The target is a DUF4232 domain-containing protein from Allobranchiibius.

Target sequence: MDGAAGSAYYTVRLRNDGHATCTLDGYPGVSLVGANGVQLGHSADRNPAGTSRTVTLAEGAATTFIVQVADAGNYSSGQCRPTAARGFRIYPPGSTQAIFLSRSGITGCAGATVHQLTVGPVGYNPS

Starting binder sequence: SEEDEDELIVYINRYPDENGNMVLNPYDEEQMKEALENIKEDLTEEQKKELEEAIAKGDKRRFYLIINRIYLQ

In silico complex, binder last:
């Protein structure tokens, strides 16, 4: 976990576990969710530094994307209404089906207008 | 520092074909156990039993479907 500028950064790996080649292009949809799937805060904003790319994944291949989670402490308690997250709701690029990715140790903000999350496009590695 | 980045692994399947474990988020055995520990306080006794049974059978698809019913509605 990297807390630079009051944020943690998560590298999420998407692996093609099917038996046909697939393509992914662009940004995933990402939200934090708490108990029983209640969304915490606003869905992720797109990282403007990222460049959308088409990624082709053969069977067994993977790509990554980065989720930046601003520290809940960056916001007042009244604005944030800090709430333990259970993980991420992730829509891979171009998918209408979501994935729940379990992750402990994240404090979300229940305030619906709080923009805690920023997401990069698949295949983007800013280093 | 950037040396201690967390990596989260998610499996995808872009085709909704019924063959070959066509689930969107098939957890491996270790991930299933970790997920259960993370969420168990949210669960009814029935839900906990269903997830424990899926783990015991190595039934990744069943585990994924149960979790999605709880967290993606």
């Amino acid at each position: 976990m990297d807390g630079a500028a009051g944020s943690a950064y998560y590298t999420v790996r998407l692996r093609n576990d099917g038996h046909a080649t697939c393509t992914l292009d662009g940004y995933p949809g990402v939200s934090l969710v708490g108990a029983n799937g209640v969304q915490l805060g606003h869905s992720a904003d797109r990282n403007p530094a990222g460049t959308s790319r088409t990624v082709t994944l053969a069977e067994g291949a993977a790509t990554t994307f980065i989720v930046q989670v601003a520290d809940a402490g960056n916001y007042s308690s009244g604005q944030c209404r800090p709430t333990a997250a259970r993980g991420f709701r992730i829509y891979p690029p171009g998918s209408t089906q979501a994935i729940f990715l379990s992750r402990s140790g994240i404090t979300g903000c229940a305030g619906a207008t709080v923009h805690q999350l920023t997401v990069g496009p698949v295949g983007y590695n800013p280093s | 520092s950037e040396e201690d980045e967390d990596e989260l692994i998610v499996y995808i399947n872009r085709y909704p074909d019924e063959n070959g474990n066509m689930v969107l988020n098939p957890y491996d055995e270790e991930q299933m156990k970790e997920a259960l520990e993370n969420i168990k306080e949210d669960l009814t006794e029935e839900q906990k039993k269903e997830l424990e049974e899926a783990i015991a059978k190595g039934d990744k698809r069943r585990f994924y479907l149960i979790i999605n019913r709880i967290y993606l509605q």

All structures and outcomes here are computed predictions, not laboratory measurements.

Changing the binder's E to R at position 7 and I to L at position 67 is predicted to weaken binding. E7, in the first strand, forms a salt bridge with target R13. Arginine carries the same charge as that partner and finds no steady contact. In the third helix, L67 still rests against target F100, so the lost charge pair is the likelier cause. The starting design stays.

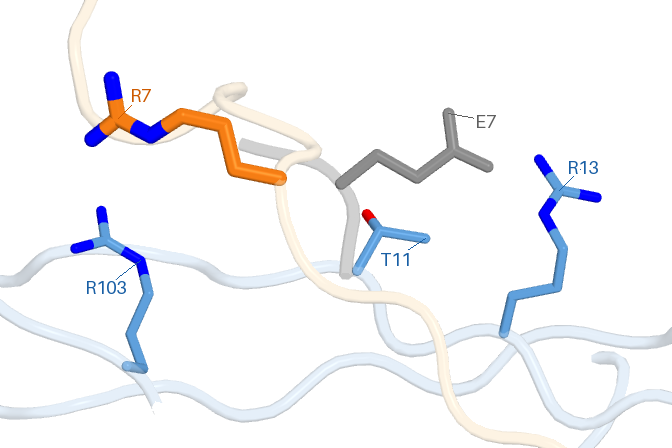
E to R at position 7 near target T11, R13 and R103, with the old side chain gray, the new one orange and target residues blue. These views use one predicted model apiece and draw its polar contacts as dashes; the text goes by what most predictions agree on, which may be fewer bonds.

Relative to the starting design, I to V at position 12, N to S at position 25 and P to D at position 26 leave the predicted association about the same. The shorter valine keeps target L14 but loses target L24 and a backbone hydrogen bond to target D17. Loop positions 25 and 26 make no steady contact before or after. The binder shifts and gains hydrogen bonds elsewhere, which may compensate. The changes are not kept.

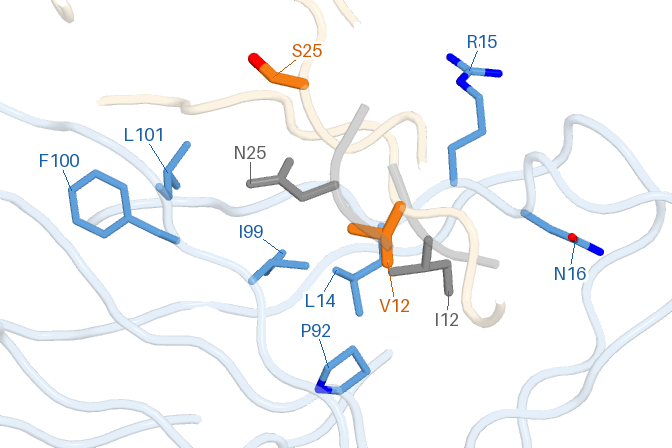
I to V at position 12 and N to S at position 25, with target L14, R15, I99 and F100.

The next variant has I to Y at position 9 and D to E at position 42, and is expected to bind more weakly than the starting design. Y9 lies against target R13, which isoleucine only grazes. In the first helix, E42 keeps the salt bridge to target R86 and adds a hydrogen bond to target N36, but no longer packs against R86. Binder I39 also loses target F100. The longer acid may unsettle this helix, and both changes are dropped.

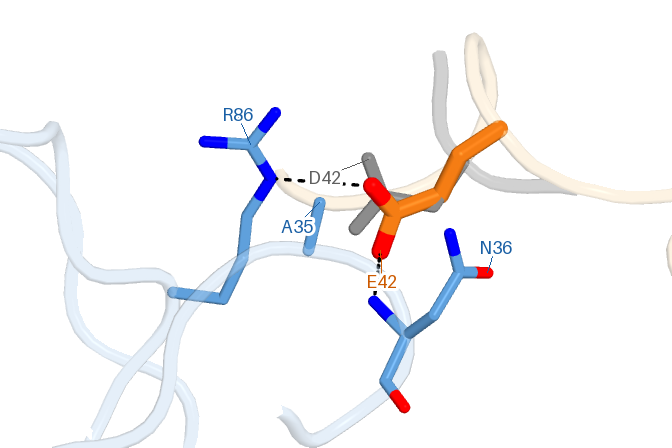
D to E at position 42, with target A35, N36 and R86.

If E to D at position 2 and E to T at position 41 are introduced, predicted binding stays about the same. Position 2 loses a faint contact with target D2, and position 41 only brushes target R86 either way. The binder shifts, but neither side chain seems to contribute much here, and neither change is kept.

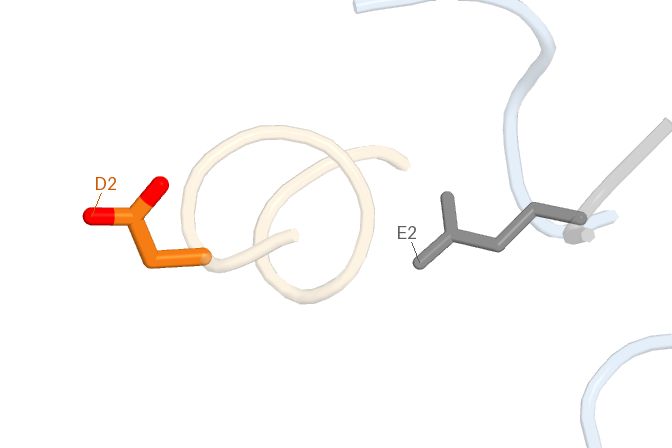
E to D at position 2, with the old binder laid onto the new pose and no target residue close enough to draw.

Changing D to T at position 4 and N to D at position 25 has essentially no effect on predicted binding. T4 gains only a glancing contact with target A8 and Y9, and position 25 remains unengaged. The binder shifts and its L8 loses target Y10, at no evident cost. The starting design remains the reference.

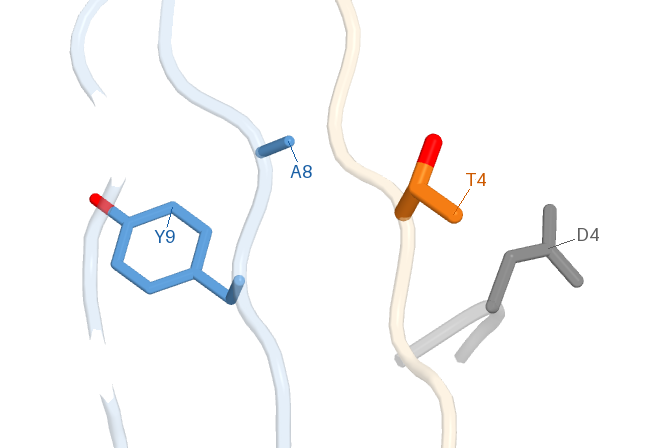
D to T at position 4, with target A8 and Y9 and the old binder laid onto the new pose.

Against that reference, D to S at position 6, L to Y at position 8 and V to F at position 10 hardly alter the computed association. Serine gives up a salt bridge with target R103. Y8 loses leucine's contacts with target Y10, V12 and F88 but reaches target S102, while F10 picks up V12. Each aromatic residue also loses a backbone hydrogen bond to the target's strand. Gains and losses appear to cancel, and nothing is carried forward.

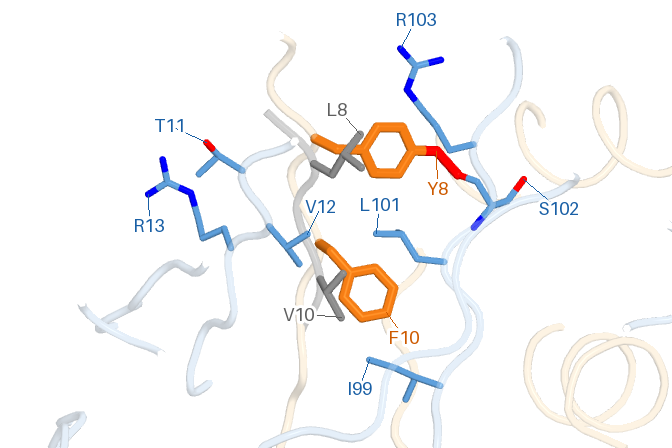
L to Y at position 8 and V to F at position 10, with target V12, R13, L101 and S102.

A variant with Y to E at position 11 and L to Y at position 72 is predicted to bind more weakly than the starting design. Y11 lies against target R15 and D17, whereas glutamate loses that packing and puts a negative charge beside D17. Near the end of the third helix, Y72 keeps target R89 and A98 but loses the hydrophobic I99 and F100. Either change could be costly, and both are discarded.

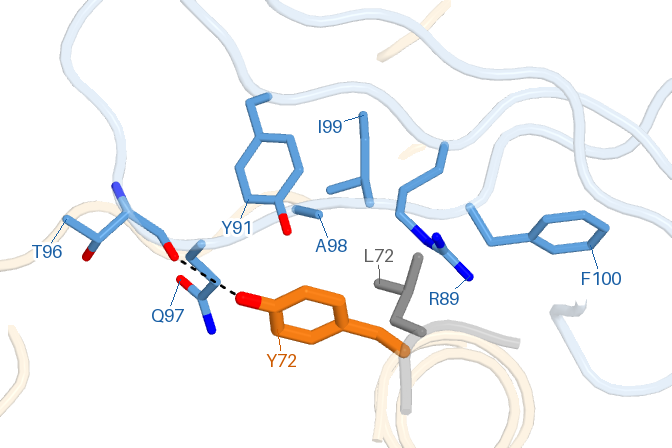
L to Y at position 72, with target R89, A98, I99 and F100.

If D to N at position 6, E to Y at position 7 and V to I at position 10 are made together, binding is expected to improve. N6 replaces the salt bridge to target R103 with a hydrogen bond and adds another to the backbone of target Y9. Y7 trades its salt bridge for packing against target T11 and R13, plus a hydrogen bond to R13. I10 keeps its backbone pairing and extends its contacts from target L14, I99 and L101 to V12 and I90, plausibly filling this hydrophobic patch better. No single change can take the credit, and all three enter the best design so far.

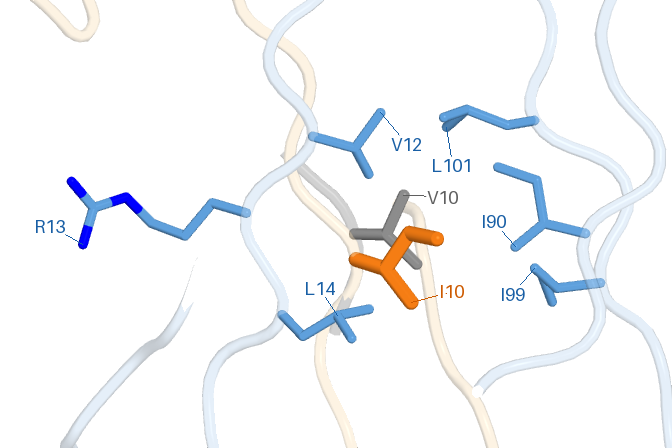
V to I at position 10, with target V12, L14, I90, I99 and L101.

Changing I to E at position 9 and N to I at position 38 improves predicted binding further. I9 merely rests against target R13, whereas E9 forms salt bridges with both R13 and R15, neighbors on one face of the target's strand. In the first helix, I38 exchanges hydrogen bonds to target R86 and S102 for packing across R86, S102, R103 and S104. Charge matching and broader packing may both help, and both changes are kept.

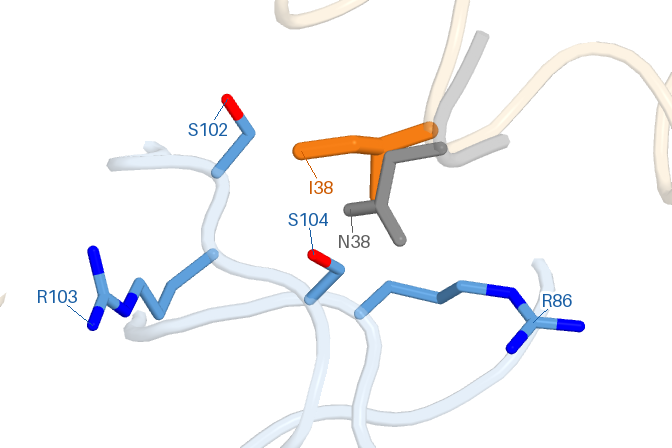
N to I at position 38, with target R86, S102, R103 and S104.

Relative to the best design so far, Y to M at position 27, A to K at position 35 and L to Q at position 72 greatly weaken the predicted association. Beforehand, Y27 and L72 both touch target F100, and A35 sits just within reach of target S102. The variant cannot be placed reliably on the target, so its contacts are unknown. Losing an aromatic ring and a hydrophobic side chain around F100 is a plausible cause. The variant is dropped.

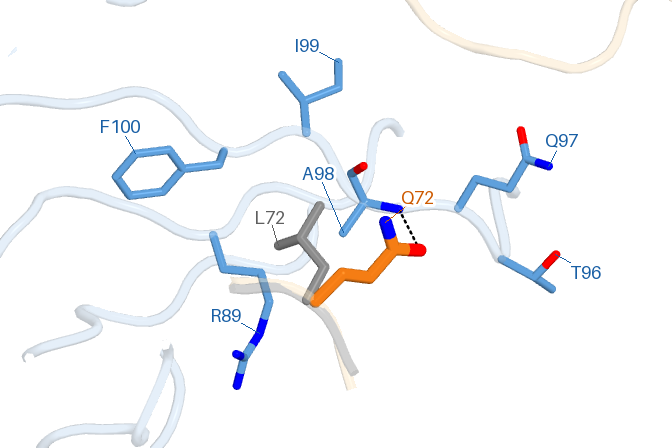
L to Q at position 72, with target R89, A98, I99 and F100.

Next come N to E at position 6, N to K at position 13 and Y to L at position 64, giving a binder expected to bind far more weakly than the best design so far. E6 and K13 form salt bridges with target R103 and D17, but lose hydrogen bonds to the target's backbone. L64 cannot replace tyrosine's hydrogen bond to target A98, and binder Y27 stops packing against target F100. The new charge pairs apparently cannot offset these losses, and none of the changes is kept.

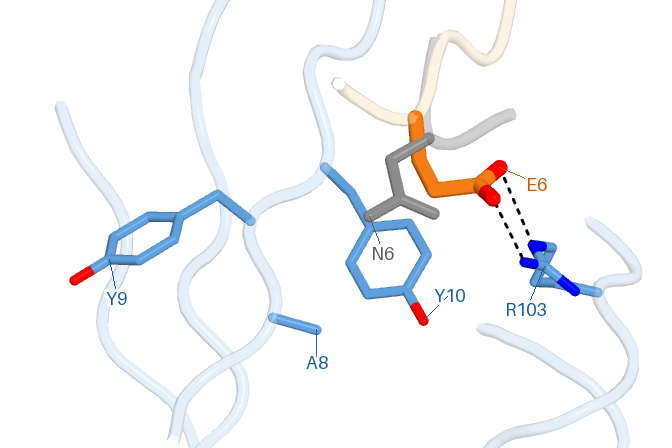
N to E at position 6, with target Y9, Y10 and R103.

If L to R at position 24 and L to V at position 43 are introduced, predicted binding weakens. Binder L24, in the third strand, lies against target Q97 and I99 and hydrogen-bonds to Q97 through its backbone. Arginine abandons these for a salt bridge with target D17, and binder P26 also loses I99. V43 forfeits only a faint contact with target N36, so position 24 is the likelier cause. Both leucines stay.

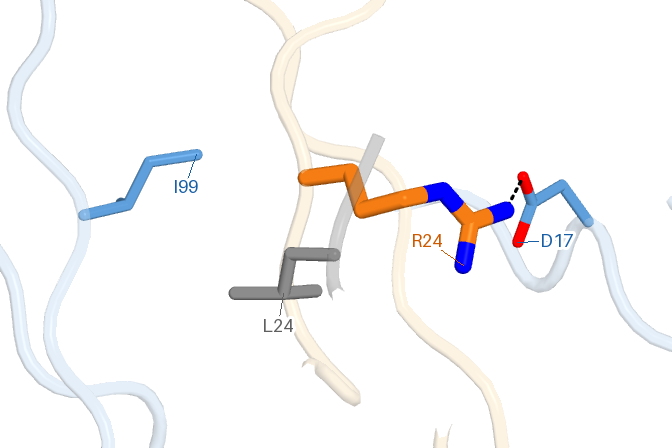
L to R at position 24, with target D17 and I99 and the old binder laid onto the new pose.

Changing N to D at position 6 and L to A at position 72 is predicted to weaken binding greatly. D6 loses asparagine's hydrogen bonds and only skims target T11 and R103, although the same residue is well engaged in the starting design. A72 retains all of leucine's neighbors but presumably fills less space between them. The contacts only partly explain so large a drop, and the variant is set aside.

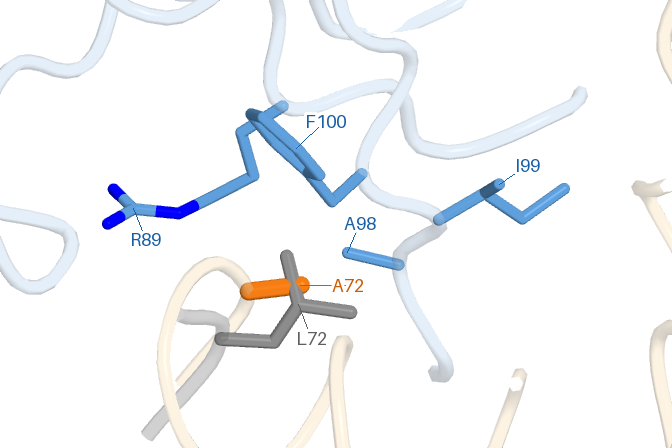
L to A at position 72, with target R89, A98, I99 and F100.

Compared with the best design so far, E to P at position 5 and N to G at position 13 strengthen the predicted association. E5 scarcely reaches target R103, whereas P5 hydrogen-bonds to it through the backbone. G13 gives up asparagine's contacts with target G18 but makes a backbone hydrogen bond to target D17, and binder Y15 now packs against and hydrogen-bonds to D17. Proline may steady one loop while glycine lets the other bend more easily. Both are carried forward.

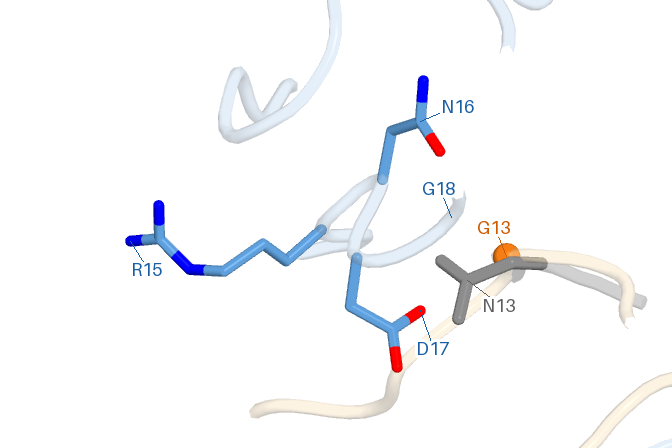
N to G at position 13, with target R15, N16, D17 and G18.

With Y to F at position 7 and I to V at position 67, the binder is expected to bind about as strongly as the best design so far. F7 loses the hydrogen bond to target R13 but still covers target T11 and R13, suggesting that the ring matters more than the hydroxyl. V67 still touches target F100. Neither change is adopted.

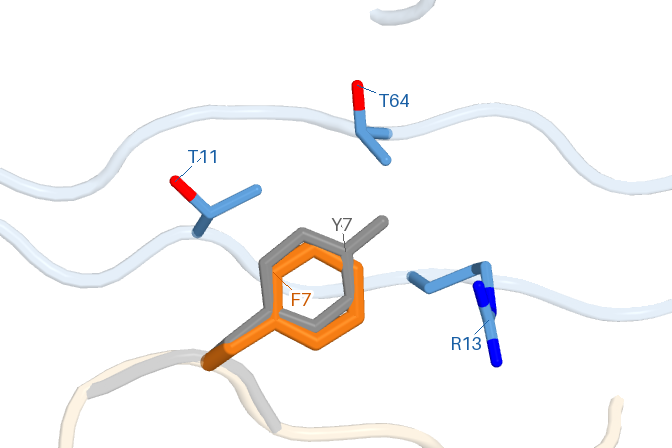
Y to F at position 7, with target T11, R13 and T64.

If Y to T at position 15, D to S at position 42 and Y to N at position 71 are introduced, predicted binding falls sharply. T15 touches target H19 but loses tyrosine's hold on target D17. S42 cannot form the salt bridge with target R86. Y71 spans target A35, N36, G37, R86 and F100, while the smaller asparagine retains only F100. Three likely anchors go at once, so their shares of the loss are unknown, and the variant is dropped.

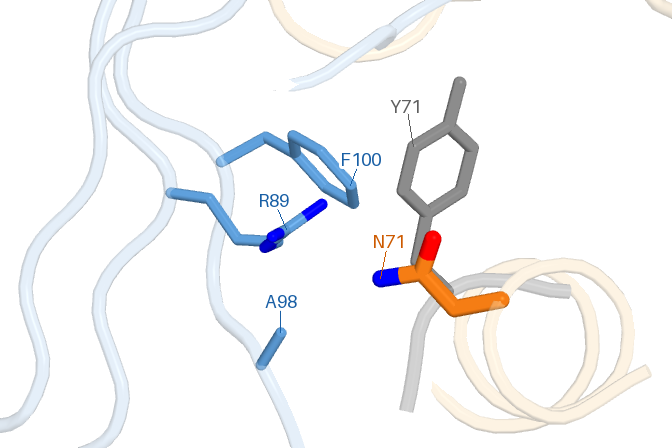
Y to N at position 71, with target R89, A98 and F100 and the old binder laid onto the new pose.

The best design overall carries P5, N6, Y7, E9, I10, G13 and I38. It is predicted to bind far more strongly than the starting design, with a confidently modelled interface.

Final binder sequence: SEEDPNYLEIYIGRYPDENGNMVLNPYDEEQMKEALEIIKEDLTEEQKKELEEAIAKGDKRRFYLIINRIYLQ

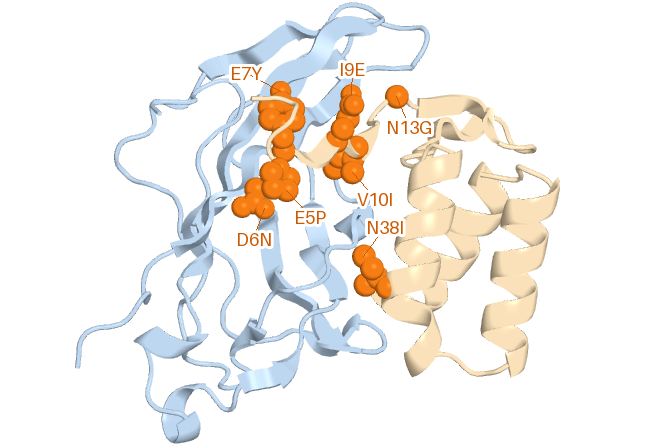
The final complex, with the target pale blue, the binder pale orange and side chains that differ from the start as orange spheres.

The predictions favor a binder whose first strand pairs with the backbone of target T11, R13 and R15. Along it, they favor an aromatic ring at position 7, an acid at position 9 between the target's arginines, and isoleucine at position 10 in the hydrophobic patch. In the flanking loops, P5 and N6 suit target R103, while G13, helped by Y11 and Y15, suits target D17.

A second region centers on target I99 and F100. It appears to want hydrophobic or aromatic side chains at binder positions 24, 27, 39, 67, 71 and 72, with Y64 hydrogen-bonding to target A98 and with I38 and D42 meeting target R86. Since changes always come in groups, these individual preferences are inferences. The predictions argue against placing like charges beside target R13 or D17, replacing L72 or shrinking Y71, and trading packing or hydrogen bonds to the backbone for an isolated salt bridge.